Target, an aldolase from Alphaproteobacteria: MPNKKLSTTHEVNHALMTELEFKAVARRNKLLGYWLGDMMGLDEAAAEDYAIQVVYSDLEEPGDEDVIRKVMADIGENNLDVSEENIRQELDHLIRVARGQIEDESQ
Starting binder, a nanobody: EVQLVESGGGLVQAGGSLRLSCAASGSTSNIAIMGWYRQAPGKQRVVVASILRNGTTKYSNSVKGRFTISRDNAKNTVYLQMNSLKPEDTAVYYCWLLLMDDDFYWGQGTQVTVSS

A model of the two together, with the target as the first chain:
């Protein structure tokens, strides 16, 4: 049972939409982390840990600049041939993938 | 399924301290991140602090040096020690967590009111 003090159906729907939005962004960042982890040659456990670090980098502020800053630093440290433009394009792709996955999981 | 229960909120004088607790129950074996948000009246919800399962912490600039997040893995509980409280810290504080499968849960919130 929820123990929330929601006062209207509109407020409940808004809260649910906010939760789905957070999940979608977290999923997108996790997918980005796995994508880069594969390029880095990380094993499964290390790739999972890296993906969570990518999610963690983006929690404080709206927008994508924190996650971009983190992954570009990691790209440089690992000498990967991935530009900031590639990352921005991949983020745009992955948010659509994440939303689709979340919708499928809710059915 | 995860349930979050916050406690420790209340009314306190400026300069005082409070300790918030949030216990997670249910399917808690796979928690990646735990944290706290706060929301002041008429304002957007903002991150206060977060902690990874490996103990790494992050704080917003407005609370650095005054607030400490910690985690008791045996009790699946996250804490927020709030020292040197200011009136601008007045808000509803929400505990939240992210599971490794990206499921996100948050609690009902607990009111913190800091009077001058």
């Amino acid at each position: 049972m929820p123990n929330k003090k929601l006062s209207t159906t509109h407020e409940v729907n808004h809260a649910l939409m906010t939760e789905l939005e957070f999940k979608a962004v977290a999923r997108r960042n996790k997918l980005l982390g796995y994508w880069l982890g594969d390029m880095m040659g990380l094993d499964e456990a290390a790739a999972e840990d890296y993906a969570i670090q990518v999610v963690y980098s983006d929690l404080e502020e709206p927008g994508d600049e924190d996650v971009i800053r983190k992954v570009m630093a990691d790209i440089g440290e690992n000498n990967l041939d991935v530009s900031e433009e590639n990352i921005r394009q991949e983020l745009d792709h992955l948010i659509r993938v994440a939303r689709g996955q979340i919708e499928d999981e809710s059915q | 399924e995860v349930q979050l229960v916050e406690s420790g909120g209340g009314l306190v004088q400026a300069g005082g301290s409070l300790r918030l607790s949030c216990a997670a129950s249910g399917s808690t074996s796979n928690i990646a991140i735990m944290g706290w948000y706060r929301q002041a009246p008429g304002k957007q919800r903002v991150v206060v602090a977060s902690i990874l399962r490996n103990g790494t912490t992050k704080y917003s600039n407005s609370v650095k040096g005054r607030f400490t997040i910690s985690r008791d893995n045996a009790k699946n509980t996250v804490y927020l020690q709030m020292n040197s409280l200011k009136p601008e810290d007045t808000a509803v504080y929400y505990c939240w967590l992210l599971l490794m499968d990206d499921d996100f849960y948050w609690g009902q919130g607990t009111q913190v009111t800091v009077s001058s």

Residues are numbered sequentially along each chain as shown. The site is a mostly helical face of the target. Its greasy residues are Phe22, Ile52, Val55, Tyr56 and Leu59, and around them lie positive charges (Lys23, Arg27, Lys30) and negative ones (Glu48, Asp49, Glu60). The nanobody meets it with its three binding loops, CDR1 to CDR3, plus a little framework. At the start, binder Ile33 and Leu52 cover the greasy part, Arg53 pairs with Glu48, and Asp102 and Asp103 face the positive charges. Structures and outcomes alike here are computed predictions; nothing has been measured.

## Leu52→Asn

Q: Leu52 sits in CDR2. What happens when Leu52→Asn swaps its greasy side chain for a small polar one?

A: The mutation is predicted to destabilize the complex, so the starting design stays the best. Leu52 packs against the target's Tyr56, while the model gives no reliable placement for Asn52. A likely reason is that a polar side chain is a poor partner for an aromatic ring.

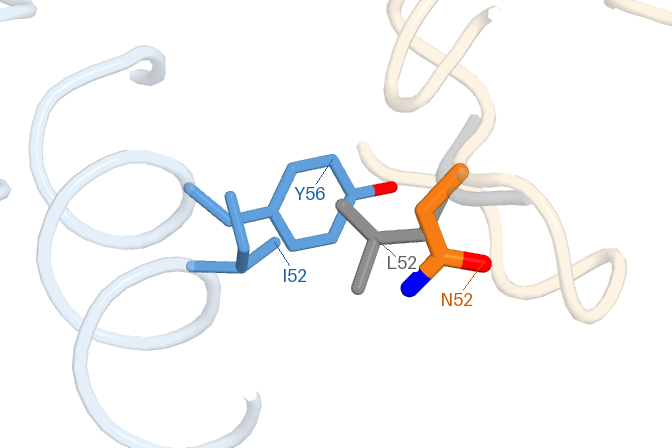
Leu52→Asn, with the old side chain in gray, the new one in orange and the target's Ile52 and Tyr56 in blue. Each close-up shows one of several predicted models, with close polar atoms joined by dashes; the description keeps to bonds found in a majority of the models.

## Tyr59→Phe

Q: Tyr59 lies at the end of CDR2. Does Tyr59→Phe, which removes only a hydroxyl, matter?

A: Predicted binding is unchanged, and the mutation is not kept. Tyr59 only grazes the target's Glu60, and Phe59 does the same. With so little contact at stake, the hydroxyl probably contributes little.

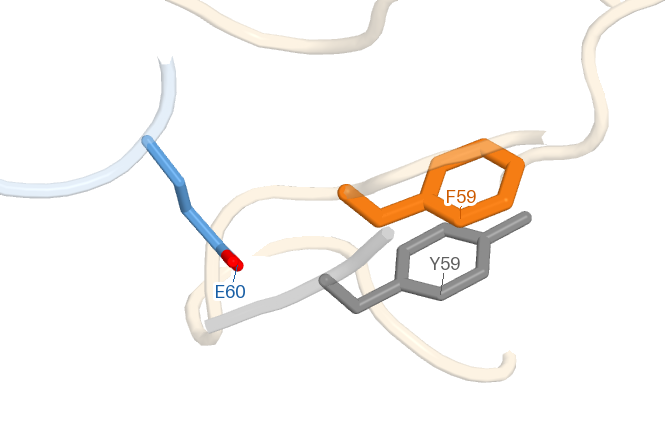
Tyr59→Phe beside the target's Glu60.

## Ile33→Tyr/Lys58→Arg

Q: What if a CDR1 and a CDR2 residue change together, as Ile33→Tyr/Lys58→Arg?

A: This design is predicted to bind far more weakly, and neither mutation is carried forward. Ile33 packs on the target's Ile52, Tyr56 and Leu59. Lys58 packs on Tyr56 and Glu60, and hydrogen-bonds to Tyr56 through both its backbone and its side chain. Neither new residue is placed with confidence. Tyr33 may be too bulky for the space Ile33 fills, but the pair can't be untangled.

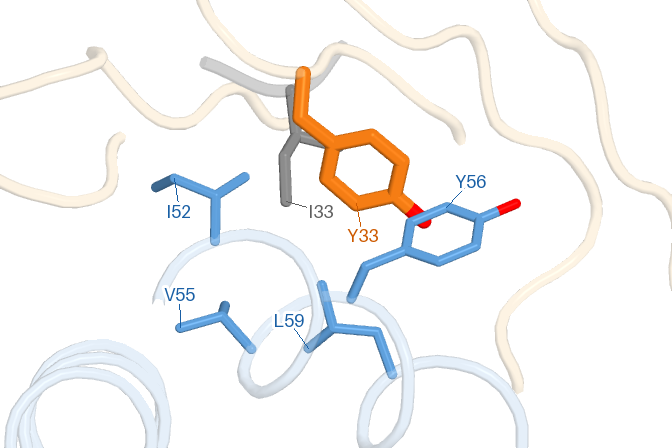
Ile33→Tyr, from the double mutant, near the target's Ile52, Val55, Tyr56 and Leu59.

## Tyr59→Ser

Q: Back at Tyr59, does Tyr59→Ser, which discards the whole ring, do more than removing the hydroxyl?

A: No real change in predicted affinity appears, and the best design so far stands. The faint touch on the target's Glu60 disappears, apparently at no cost. The ring seems to add little here.

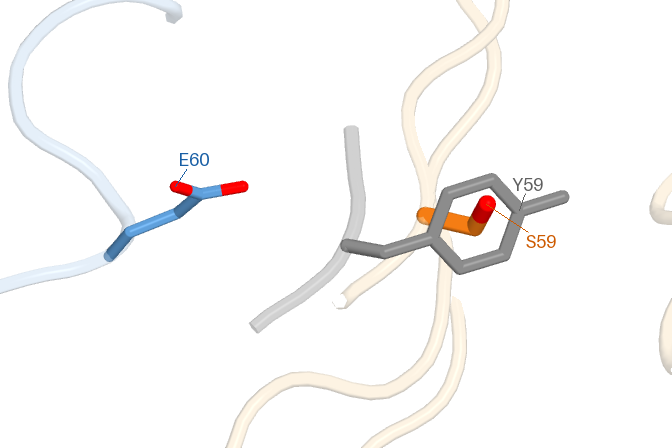
Tyr59→Ser beside the target's Glu60.

## Tyr59→His

Q: And Tyr59→His, which puts a smaller, more polar ring at the same CDR2 position?

A: In silico it performs about as well as the best design so far, which is retained. His59 has no steady contact with the target. Phe, Ser and His differ widely in size and polarity, yet all score alike, which suggests a position at the edge of the interface.

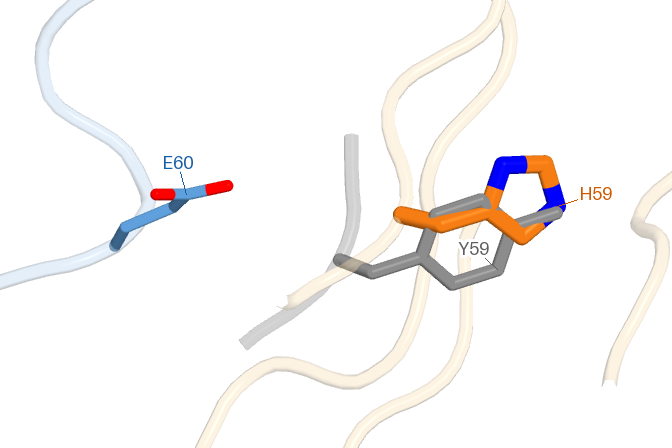
Tyr59→His beside the target's Glu60.

## Phe104→Gln

Q: Phe104 sits late in CDR3. What does Phe104→Gln do, trading an aromatic ring for a polar, flexible chain?

A: Predicted affinity increases by a large margin, and Gln104 is carried forward. Phe104 hardly meets the target's Phe22, whereas Gln104 packs against it. The binder also shifts on the target, and its Asp103 now packs on Lys23. The fuller contact with Phe22 may help, but because the whole pose moves, the contacts don't fully explain so large a gain.

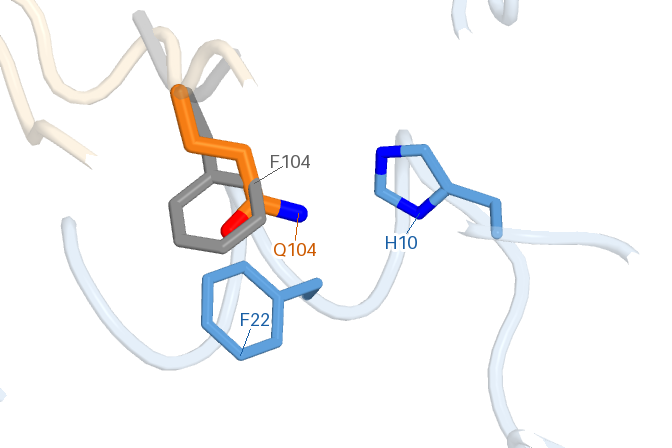
Phe104→Gln near the target's His10 and Phe22.

## Asp102→Glu

Q: Asp102, in CDR3, faces the target's positive patch. Does Asp102→Glu, with the same charge on a longer chain, suit it?

A: It outperforms the best design so far in silico, and Glu102 joins Gln104. Asp102 forms salt bridges with the target's Arg27 and Lys30 and packs on Lys23, Ala26 and Arg27. Glu102 keeps all of this and adds packing on Lys30, while Asp103 loses its packing on Lys23. The extra length probably lets the acid cover more of the patch.

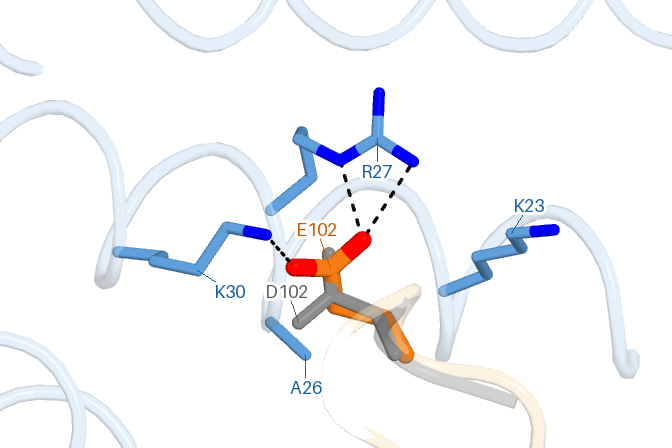
Asp102→Glu among the target's Lys23, Ala26, Arg27 and Lys30.

## Arg53→Tyr/Trp96→Ile

Q: Can CDR2 give up a charge and CDR3 a large ring at once, as Arg53→Tyr/Trp96→Ile?

A: The pair is predicted to destabilize the complex severely, and is dropped. Arg53 had a salt bridge with the target's Glu48; Tyr53 instead hydrogen-bonds to Asp49 and packs on Ile52. Trp96 packed on Leu59, but Ile96 has no steady contact. Elsewhere, Ile33 trades Ile52 for Leu59, Thr56 gains contacts with Tyr56, and Leu98 and Met100 lose their packing on Phe22 and Glu48. Losing both a charge pair and a broad greasy contact could explain the drop, though not how the two share it.

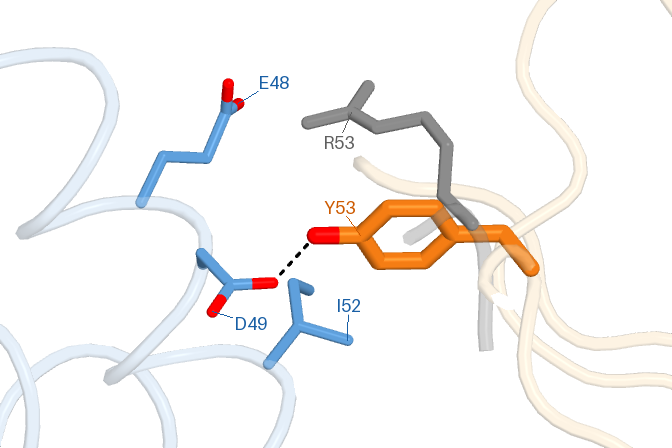
Arg53→Tyr, from the double mutant, near the target's Glu48, Asp49 and Ile52.

## Asp101→Phe

Q: Asp101 is next to Glu102 in CDR3. What does Asp101→Phe bring to this charged neighborhood?

A: Predicted binding is weaker, and Asp101 stays. Its backbone hydrogen bond to the target's Arg27 is lost, and Phe101 only brushes Lys23 and Arg27, although Ile33 gains packing on Leu59. A large greasy ring probably gets little from a spot where its nearest partners are charged.

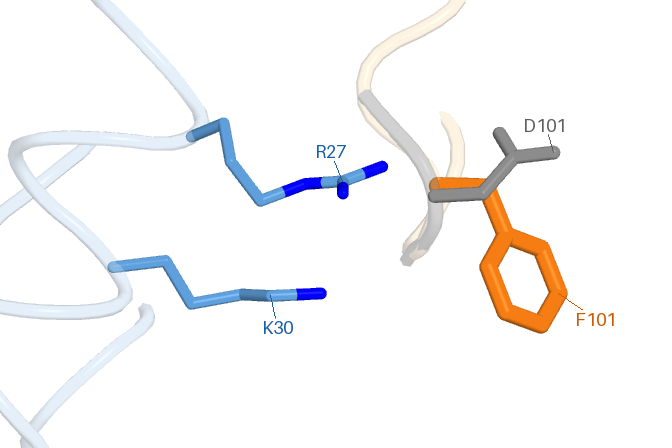
Asp101→Phe near the target's Arg27 and Lys30.

## Thr56→Ser/Lys58→Phe

Q: Two CDR2 residues change next. How does Thr56→Ser/Lys58→Phe fare?

A: The pair is predicted to stabilize the complex, and both mutations are carried forward. Residue 56 has no steady contact before or after. Lys58 packs on the target's Tyr56, and so does Phe58. Nearby, Arg53 gains packing on Ile52 and Asn54 on Asp49, while Ser50 loses a hydrogen bond to Tyr56. An aromatic ring is a natural partner for Tyr56, but the two mutations are not tested apart.

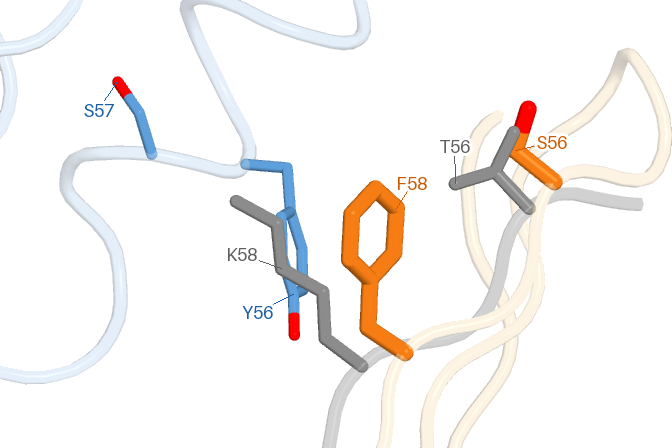
Thr56→Ser/Lys58→Phe near the target's Tyr56 and Ser57.

## Leu52→Arg

Q: Leu52 now packs on the target's Ile52, Gln53 and Tyr56. Can Leu52→Arg, long and positively charged, replace it?

A: Predicted affinity decreases sharply, so Leu52 remains. Arg52 has no dependable placement, so its own contacts can't be read. Putting a charge where a greasy side chain met Ile52 and Tyr56 is a plausible cause.

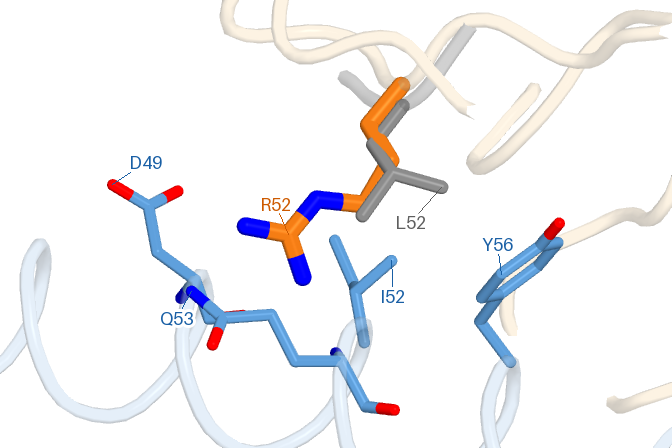
Leu52→Arg, laid onto the earlier design's pose, near the target's Asp49, Ile52, Gln53 and Tyr56.

## Leu98→Thr

Q: Leu98 is a CDR3 residue. Is Leu98→Thr, smaller and more polar, a fair substitute?

A: It underperforms by a wide margin in silico, and the best design so far is unchanged. Leu98 packs on the target's Phe22, and Thr98 still does. Thr offers less greasy surface, which may weaken that contact, but the contacts alone don't account for such a large fall.

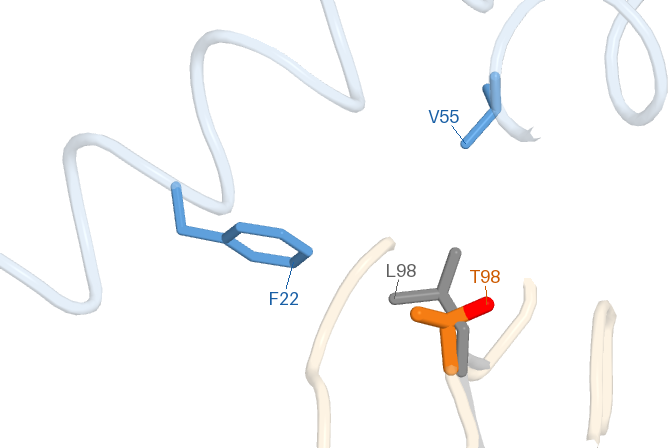
Leu98→Thr near the target's Phe22 and Val55.

## Ile33→Leu/Asp103→His

Q: What follows from Ile33→Leu/Asp103→His, a subtle reshaping in CDR1 with the loss of an acid in CDR3?

A: Predicted binding is reduced, and neither mutation is kept. Leu33 holds on to the target's Tyr56 but loses Ile52. His103 packs on Lys23, where Asp103 had a salt bridge. The pose shifts too, costing Asp101 its backbone hydrogen bond to Arg27 and Glu102 its packing on Lys30. The missing negative charge may hurt beside Lys23, but the blame can't be divided.

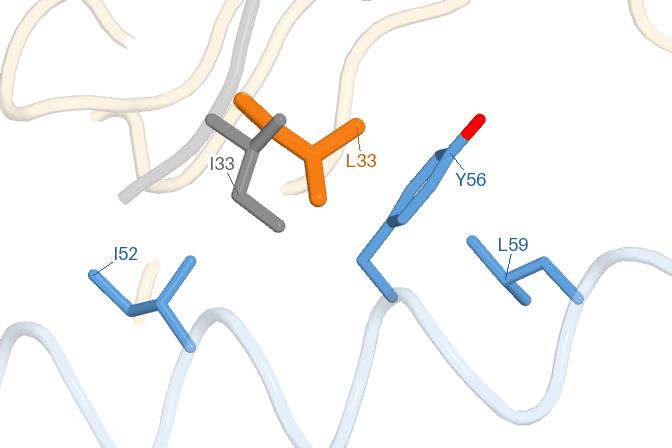
Ile33→Leu, from the double mutant, near the target's Ile52, Tyr56 and Leu59.

## Leu52→Lys

Q: Does Leu52→Lys, another long, positively charged side chain in CDR2, do any better than Arg?

A: It doesn't: the complex is again predicted to be much less stable, and Leu52 stays. Lys52 can't be placed confidently either. Asn, Arg and Lys all lose out here, consistent with a position that wants a greasy side chain.

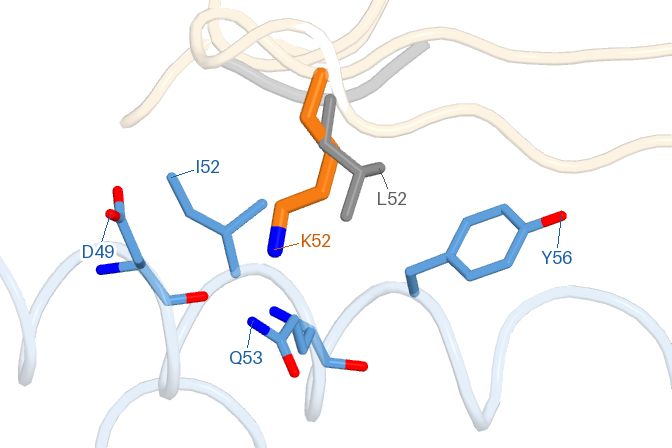
Leu52→Lys, laid onto the earlier design's pose, near the target's Asp49, Ile52, Gln53 and Tyr56.

## Phe58→Tyr

Q: Phe58 arrived in CDR2 with Ser56. Does Phe58→Tyr, which adds a hydroxyl to the ring, change anything?

A: Predicted binding stays level, so Phe58 is retained. Both rings pack on the target's Tyr56. The shared aromatic ring seems to be what counts, with the hydroxyl adding nothing noticeable.

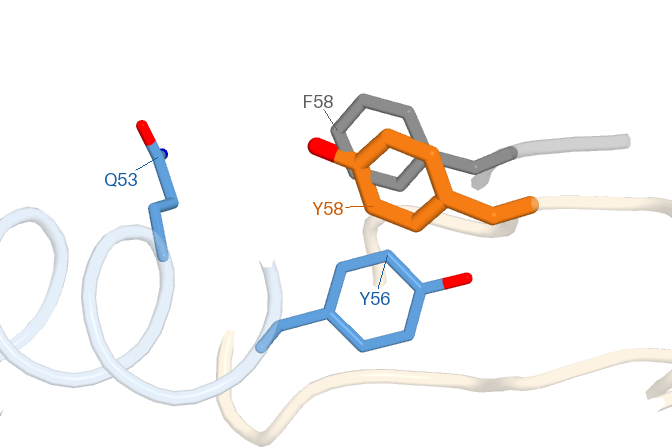
Phe58→Tyr near the target's Gln53 and Tyr56.

## Ile33→Leu/Arg53→Lys

Q: Ile33→Leu returns, now with a CDR2 partner. How does Ile33→Leu/Arg53→Lys compare?

A: Predicted affinity decreases, and the best design so far holds. Lys53 keeps the salt bridge with the target's Glu48 and the packing on Ile52, and also packs on Glu48. Leu33 again keeps Tyr56 but loses Ile52. That loss is the more visible one, so the change of shape at 33 is a suspect, though never tested alone.

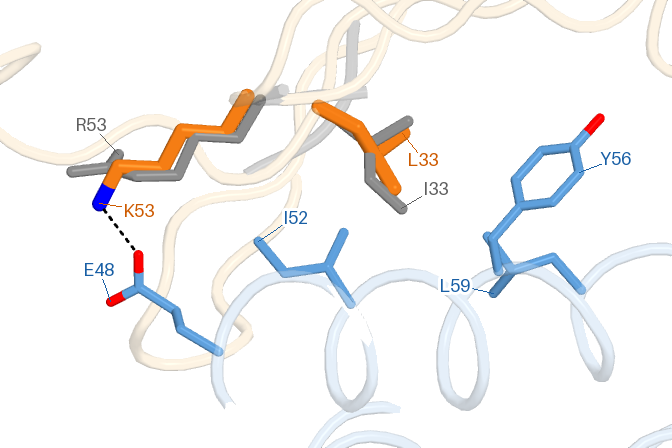
Ile33→Leu/Arg53→Lys near the target's Glu48, Ile52, Tyr56 and Leu59.

## Asp101→Lys

Q: What if Asp101, in CDR3, reverses its charge through Asp101→Lys?

A: Predicted binding is essentially unchanged, and Asp101 is kept. The backbone hydrogen bond to the target's Arg27 goes, and Lys101 just skims Lys23, Arg27 and Lys30. Neither that bond nor the acid seems essential, so the weaker result with Phe101 probably owes more to the ring itself.

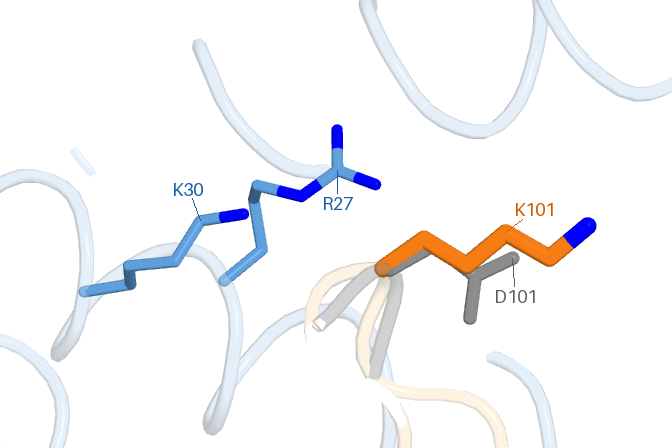
Asp101→Lys near the target's Arg27 and Lys30.

## Glu102→Gln

Q: Finally, Glu102→Gln keeps the size of this CDR3 side chain but removes its charge. Is size enough?

A: Apparently not: predicted binding is far weaker, and Glu102 stays. It packs on the target's Lys23, Ala26, Arg27 and Lys30, with salt bridges to Arg27 and Lys30. Gln102 has no confident placement, and being neutral it cannot form those salt bridges, which probably explains much of the loss.

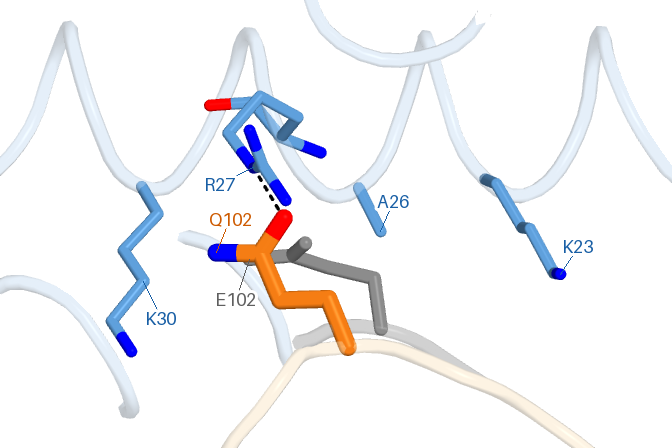
Glu102→Gln among the target's Lys23, Ala26, Arg27 and Lys30.

## What this target wants

The overall best carries Ser56, Phe58, Glu102 and Gln104, and its predicted binding is far stronger than the starting design's.

Final design: EVQLVESGGGLVQAGGSLRLSCAASGSTSNIAIMGWYRQAPGKQRVVVASILRNGSTFYSNSVKGRFTISRDNAKNTVYLQMNSLKPEDTAVYYCWLLLMDEDQYWGQGTQVTVSS

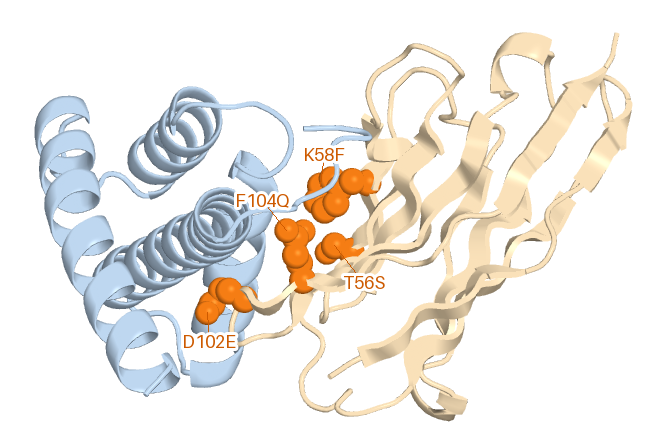
The whole final complex, with the target in pale blue, the binder in pale orange and the side chains that differ from the start as orange spheres.

The predictions favor a greasy center with an acid beside it. Position 52 needs a greasy side chain against the target's Ile52 and Tyr56; avoid polar or charged ones. Position 98 favors Leu over Thr near Phe22. Position 58 does well with an aromatic ring, Phe or Tyr, on Tyr56, though Phe was tested only alongside Ser56. Ile33 looks worth keeping, but its replacements always came with a second mutation.

Position 102 needs a negative charge facing Arg27 and Lys30, with Glu preferred to Asp and neutral Gln to be avoided. Position 104 favors Gln over Phe. Arg53, Trp96 and Asp103 make sensible contacts with Glu48, Leu59 and Lys23, but the evidence for them comes only from paired mutations. Position 101 tolerates Lys but not a bulky Phe, and position 59 accepts almost anything tried, which leaves it free for other needs.